A minibinder against the response regulator Rcp1

The binder covers a patch of Rcp1, a response regulator from Bacteroidota, where two helices and their neighbouring loops present hydrophobic side chains bordered by charged ones. All structures and binding outcomes described here are computed, and none is measured.

Target sequence: MILVKKPINILVAEDDDDDKLLIIKAFQKTLPKENVICVEDGEALLHYLNRVAPYDAIDQFPIPDIILLDLNMPKKDGRAALAEIKSHDDFKKIPVIIFTTSNLKDDIEVTYKMGSNSFITKPGSFEGLVKVAKEIENYWSNTVKLPA

Starting binder, 94 residues: SNFSEEEMKEKTIKFLDENYGEMLKIREEYGDDPDKATDVFLELAKDFLEEFPPKQPMIVDYYLIESFDNLLENAASKEEVIKEFKKLFKEYYQ

Backbone model:
């Protein structure tokens, strides 16, 4: 008998093309590629959660188990997106991990007050990004219980 | 003063070619612990990156790690490691 680990679905909101590539590649070290989806801004993130086209194809765009959210995005700021998620009866239960280049104390304090689960400053190396991705995957797949 | 991705391409090929033997030794000693093997490999690459500091260090770090992982996962020959690096570089910039 083989125990099969159920892969979590991670939704990443990140506008920088290089960061998107590196985040996807880092998570591919530990998750199937279809379990990590990127959107380019806060507006796209909310459209994804609300199943607004093109995100209405459930097989291609699964319901996320966790959200990785960059703060500095065009169109809709990550803090504004966080506030909308945490005020929404259906989405507020999804853990939001802030994942951003910022290390400002105000950004950390504000996002925790707004209901983020945690705040991670992006590592400065791909090696660091892989280690963080493995830590996130292991914690959320193997350590915690997620709501249904 | 820092080197562009294109300038780093040939330098990285040379590094992989010259250090393939040491990469094999790392695999032999640490292959059961891929994270540790990668850490040791990056210590090997430290002097290279200090001599040729890249303009985009995270991208070069990515290429180095992927090239070494190809050796770890696929028992790749030196020629295969370099071929996969060239393929990866081309895919990223095309």
């Amino acid at each position: 008998m083989i125990l099969v680990k159920k892969p979590i679905n991670i939704l990443v909101a990140e506008d920088d093309d290089d960061d998107k590539l590196l985040i996807i590649k880092a998570f591919q070290k530990t998750l199937p590629k279809e379990n990590v989806i990127c959107v380019e801004d806060g507006e796209a993130l909310l459209h994804y959660l609300n199943r607004v086209a093109p995100y209405d194809a459930i097989d291609q765009f699964p319901i996320p188990d966790i959200i990785l959210l960059d703060l500095n995005m065009p169109k809709k700021d990550g803090r504004a997106a966080l506030a909308e998620i945490k005020s929404h009866d259906d989405f507020k239960k999804i853990p939001v991990i802030i994942f951003t280049t910022s290390n400002l104390k105000d950004d950390i304090e504000v996002t925790y007050k707004m209901g983020s689960n945690s705040f991670i400053t992006k590592p400065g190396s791909f090696e660091g990004l892989v280690k963080v991705a493995k830590e996130i995957e292991n914690y959320w797949s193997n350590t915690v219980k997620l709501p249904a | 003063s820092n080197f562009s991705e294109e300038e780093m391409k040939e330098k990285t090929i040379k590094f992989l070619d010259e250090n393939y033997g040491e990469m094999l030794k790392i695999r032999e000693e640490y292959g059961d612990d891929p994270d540790k093997a990668t850490d040791v490999f990056l210590e090997l690459a430290k002097d290279f990156l200090e001599e040729f500091p890249p303009k985009q260090p995270m991208i070069v770090d990515y290429y180095l790690i992927e090239s070494f992982d190809n050796l770890l996962e696929n028992a790749a020959s030196k020629e295969e490691v370099i071929k996969e690096f060239k393929k990866l570089f081309k895919e990223y910039y095309q």

The binder's third helix supplies most of the starting interface. Its M58, Y62 and I65 lie across the surface around target L22 and F126, while its E66 and D69 pair with target K29. Each round mutates the incumbent, the best design so far, and a mutation is carried forward only if it improves on that design.

Round 1 sets I65K against the incumbent, and predicted binding is much weaker. The isoleucine rests against target F126 and E127, whereas the lysine variant cannot be placed reliably on the target. A charge is probably a poor substitute for this nonpolar contact.

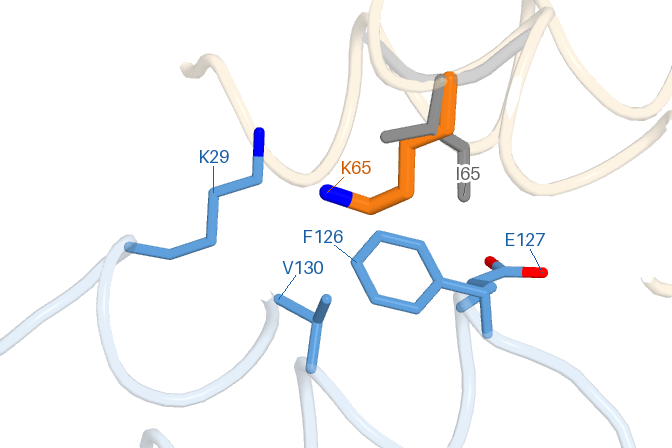
I65K laid onto the earlier design's pose, with the old side chain in gray, the new one in orange and target K29, F126, E127 and V130 in blue. Only one of the repeated predictions is pictured each time, with dashes for its possible hydrogen bonds; the text counts only contacts that most of the models share.

In round 2, given Y62P, modelled binding drops sharply. The tyrosine touches target L22, K25 and F126, and with proline no dependable complex emerges. Proline removes the aromatic ring and, lacking a backbone NH, may also distort the helix.

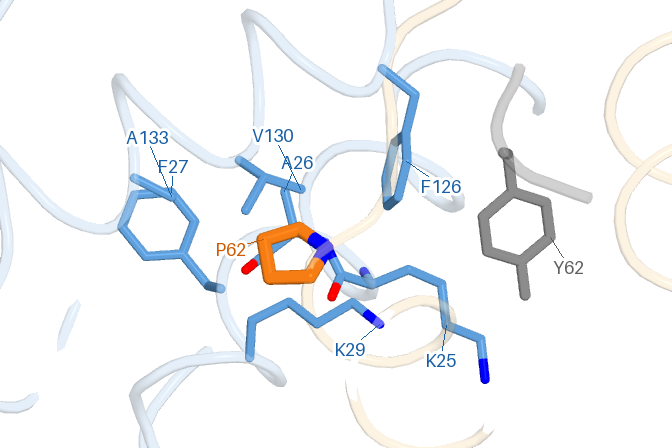
Y62P laid onto the earlier design's pose, near target K25, K29 and F126.

The computed outcome of E66W in round 3 is a large loss of binding. Tryptophan cannot reproduce the glutamate's salt bridge to target K29, and the variant's placement becomes uncertain. Lost charge, added bulk or both may be responsible.

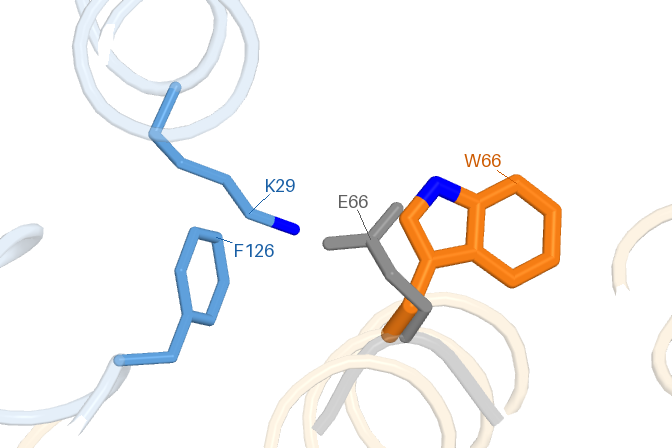
E66W laid onto the earlier design's pose, beside target K29 and F126.

With D61Q in round 4, affinity is expected to increase. Both aspartate and glutamine, on the third helix, hydrogen-bond to the backbone of target F126 and E127 and lean on F126. The neutral amide plausibly keeps these bonds without bringing a negative charge near E127. Binder Y92 also gains contact with target L22, and this variant becomes the incumbent.

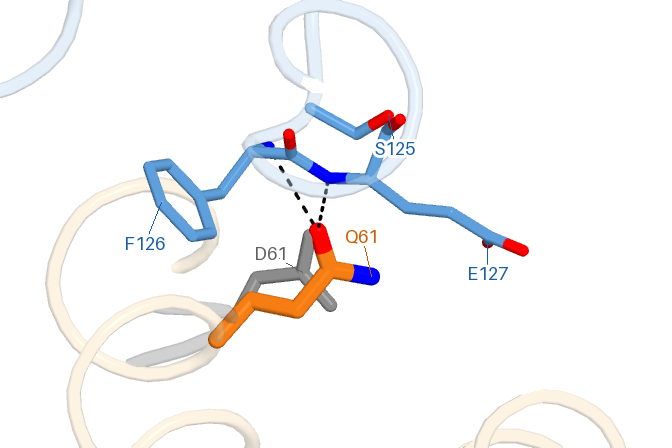
D61Q beside target S125, F126 and E127.

Round 5 introduces D39F, which weakens predicted affinity. The aspartate, on the second helix, sits close to the like charge of target E127, while phenylalanine only grazes that residue. Any relief of repulsion may be outweighed by a ring with little to rest on and by shifts elsewhere: binder M58 trades target F126 for G124, and binder Y92 loses target L22.

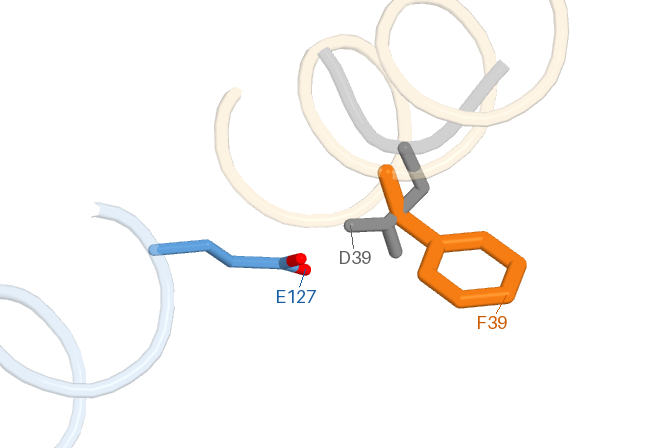
D39F beside target E127.

M58F, in round 6, is best read as a predicted loss for binding. Methionine in the incumbent contacts target L22, S125, F126 and L129. Phenylalanine keeps these and adds G124, but binder Y92 leaves target L22. A flexible chain may fit here better than a rigid ring, even one that touches more of the target.

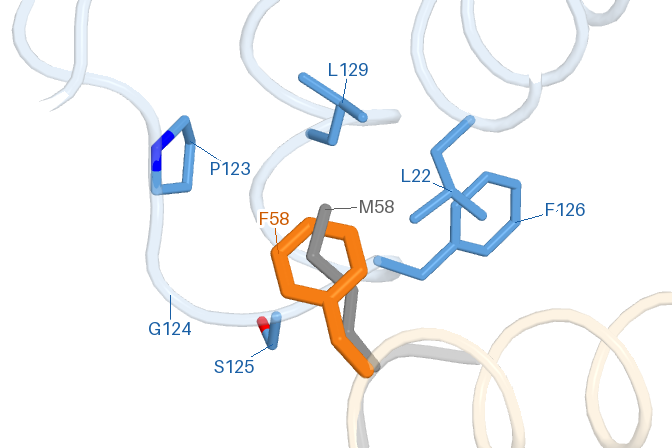
M58F among target L22, G124, S125, F126 and L129.

Round 7 compares Y62S with the incumbent, and modelled binding is weaker. Serine still meets target K25 and F126 but no longer reaches L22, and binder E66 switches its salt bridge from target K29 to K25. The larger ring appears useful for spanning the hydrophobic patch.

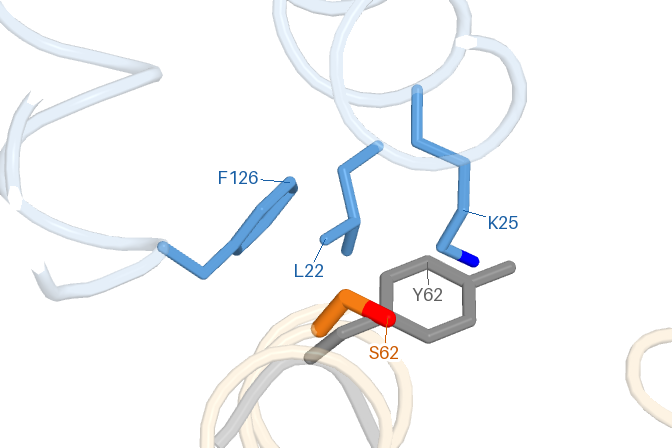
Y62S beside target L22, K25 and F126.

Given D69H in round 8, predicted binding drops. The aspartate's salt bridge to target K29 gives way to a glancing contact, as might be expected of a mostly neutral histidine. Together with E66W, this suggests that K29 is best met by acidic partners.

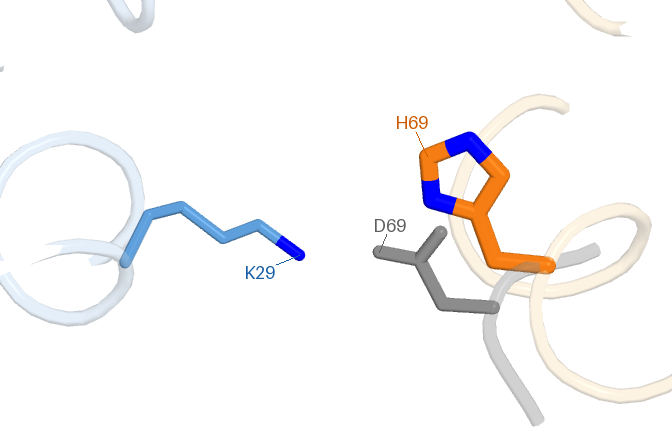
D69H beside target K29.

The predicted outcome of Q61I in round 9 is a large loss of binding. Isoleucine has no polar group to replace the glutamine's hydrogen bonds to the target backbone at F126 and E127, which may be why no convincing bound arrangement is found.

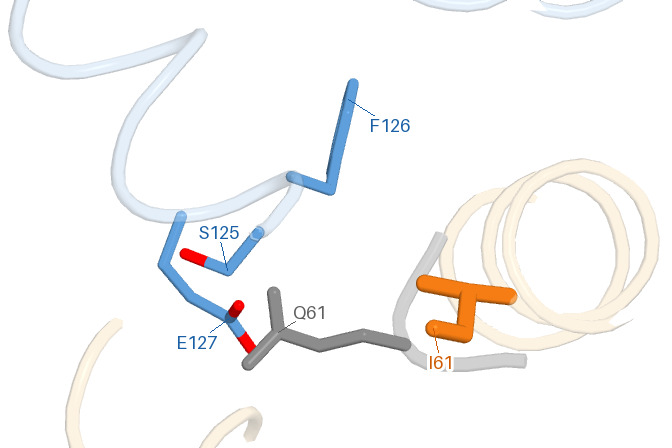
Q61I with target S125, F126 and E127.

With P57A in round 10, affinity is expected to increase greatly. Neither proline nor alanine at this third-helix position makes lasting contact with the target. Nearby, however, binder K55 now lies against target D18 and forms a salt bridge with D19, while binder M58 exchanges target F126 for G124. Removing proline's backbone constraint may let the lysine reach the acidic patch. P57A joins D61Q in the incumbent.

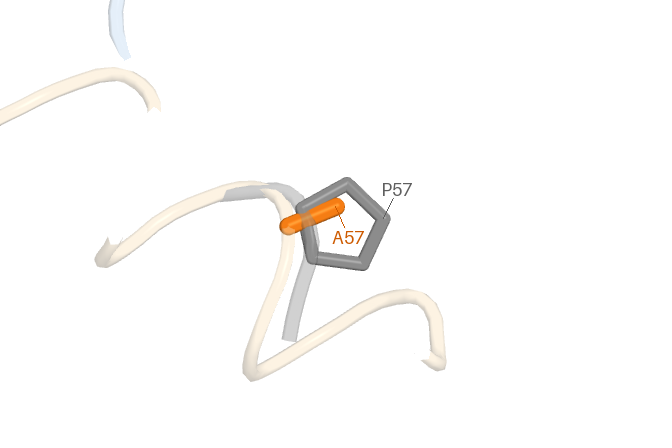
P57A, with no target residue close enough to be drawn.

Round 11 brings K55V, which greatly weakens computed affinity. In the incumbent, the lysine forms salt bridges with target D16 and D19 and touches D18. Valine retains only the D18 contact, so charge pairing is probably the lysine's main contribution.

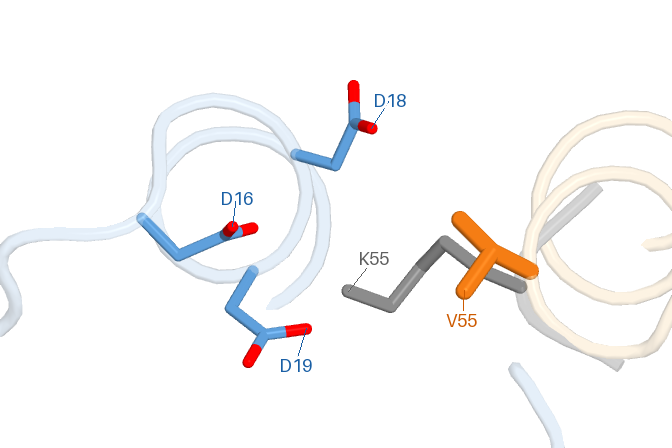
K55V facing target D16, D18 and D19.

Q61T, in round 12, amounts to a heavy loss for modelled binding. Threonine still touches target F126 but makes neither backbone hydrogen bond, and binder Y62 and I65 lose contact with target L22 and E127, respectively. Its short, branched side chain seems unable to position its hydroxyl suitably. New bonds from binder Y92 to the target backbone at D17 and D18 do not compensate.

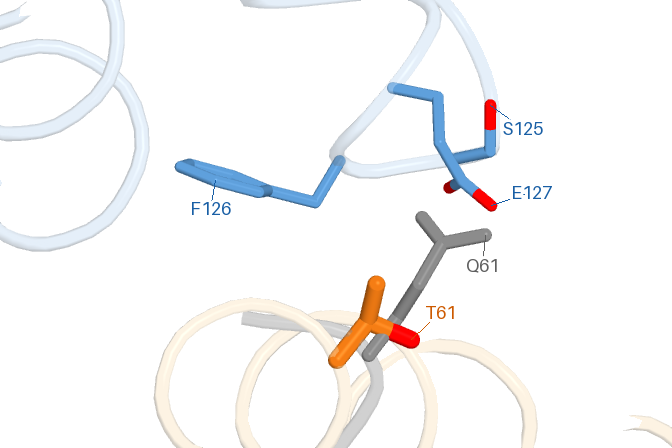
Q61T beside target S125, F126 and E127.

Round 13 sets I65K against the present incumbent, and predicted binding is again much weaker. This time the complex can be interpreted: lysine keeps contact with target F126, loses E127 and comes close to K29. Repulsion between the lysines probably adds to the cost of poorer packing.

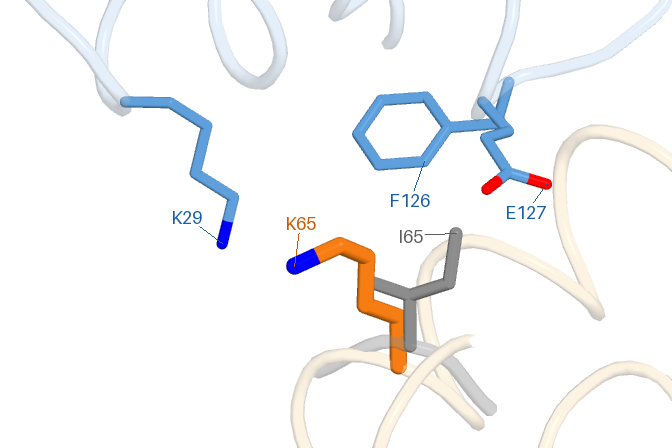
I65K beside target K29, F126 and E127.

Given Q61S in round 14, computed binding drops. Serine keeps the hydrogen bond to the backbone of target F126 but gives up the bond to E127 and the packing against F126. The surviving bond may explain why this loss is smaller than with threonine.

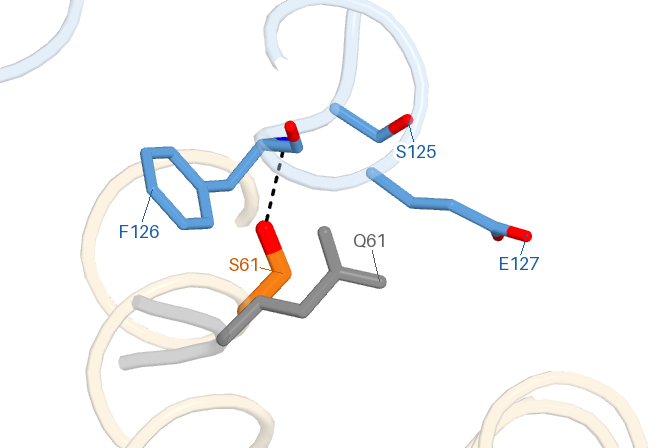
Q61S beside target S125, F126 and E127.

The outcome of E84Y in round 15 is no real change in predicted binding. This position on the fourth helix has no persistent target contact with either side chain, consistent with its tolerance of such different chemistry. The incumbent keeps E84.

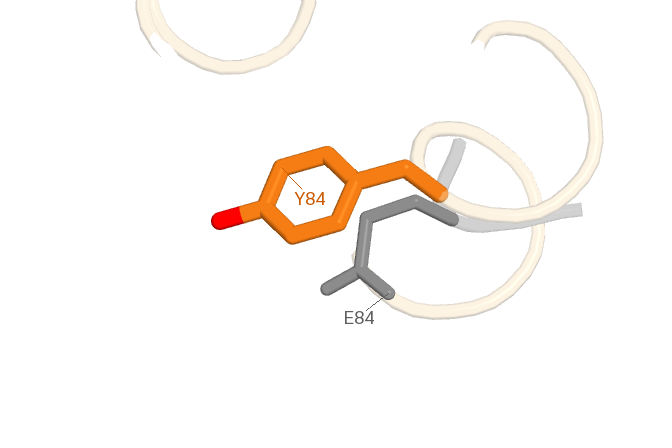
E84Y, with no target residue within drawing range.

With Y63F in round 16, affinity is expected to increase. The mutation removes a hydroxyl on the third helix, but neither ring engages the target steadily, so the contacts do not explain the gain. Y63F is carried forward with P57A and D61Q.

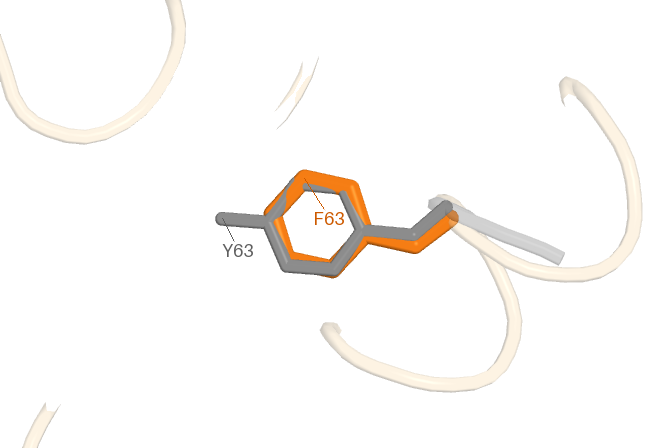
Y63F, with no target residue near enough to be shown.

Round 17 introduces Q61K, which greatly weakens predicted affinity. The glutamine's bonds to the target backbone at F126 and E127 give way to a complex with no well-defined geometry. Lysine's charged amine cannot accept hydrogen bonds, as this site probably requires.

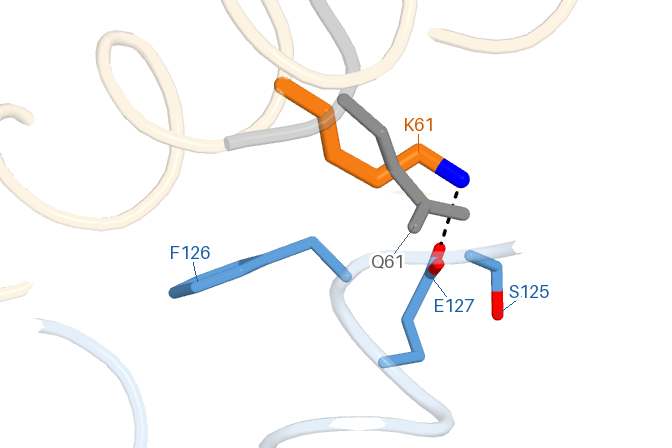
Q61K with target S125, F126 and E127.

M58E, in round 18, counts as a loss for modelled binding. Glutamate preserves the methionine's contacts with target L22, G124 and S125, but loses L129 and approaches the like charge of D19. An acid seems ill suited to a hydrophobic site with an acidic rim.

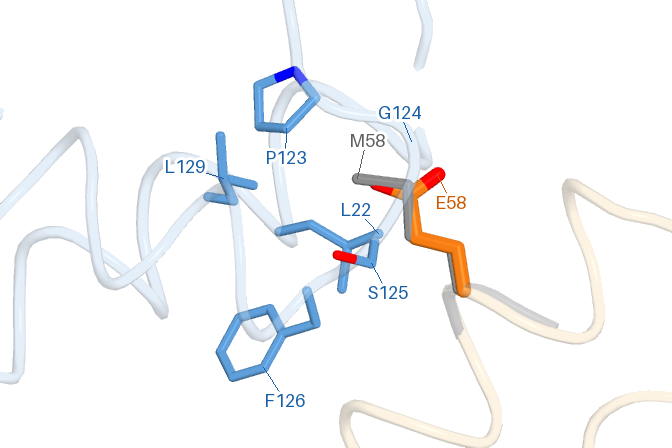
M58E among target L22, G124, S125, F126 and L129.

The best design overall is P57A+D61Q+Y63F. It is predicted to bind far better than the starting binder, and its interface is modelled with confidence.

Final sequence: SNFSEEEMKEKTIKFLDENYGEMLKIREEYGDDPDKATDVFLELAKDFLEEFPPKQAMIVQYFLIESFDNLLENAASKEEVIKEFKKLFKEYYQ

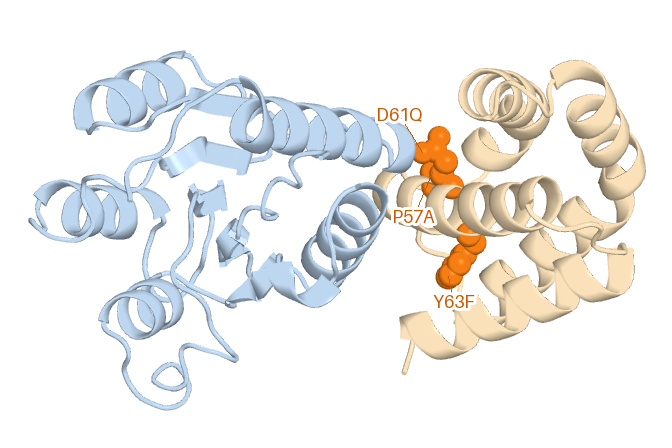
The final complex, with the target in pale blue, the binder in pale orange and the side chains of P57A+D61Q+Y63F as orange spheres.

The predictions favor a binder helix that lays nonpolar side chains across target L22, F126 and L129: a flexible methionine at binder position 58, a broad aromatic ring at 62 and an aliphatic residue at 65. Among them, position 61 needs to hydrogen-bond to the target backbone at F126 and E127, and glutamine fares best of the residues tried. Complementary charges flank this centre, with binder K55 meeting target D16 and D19, and binder E66 and D69 meeting target K29. Away from direct contact, alanine is favored over proline at 57 and phenylalanine over tyrosine at 63.

The same predictions argue against proline in the contact helix, an acid or a rigid ring at 58, a small residue at 62, lysine at 65, and short, branched or positively charged replacements for glutamine at 61. They also disfavor giving up the flanking salt bridges, or exchanging the acid at 39 for a ring that finds little surface to cover.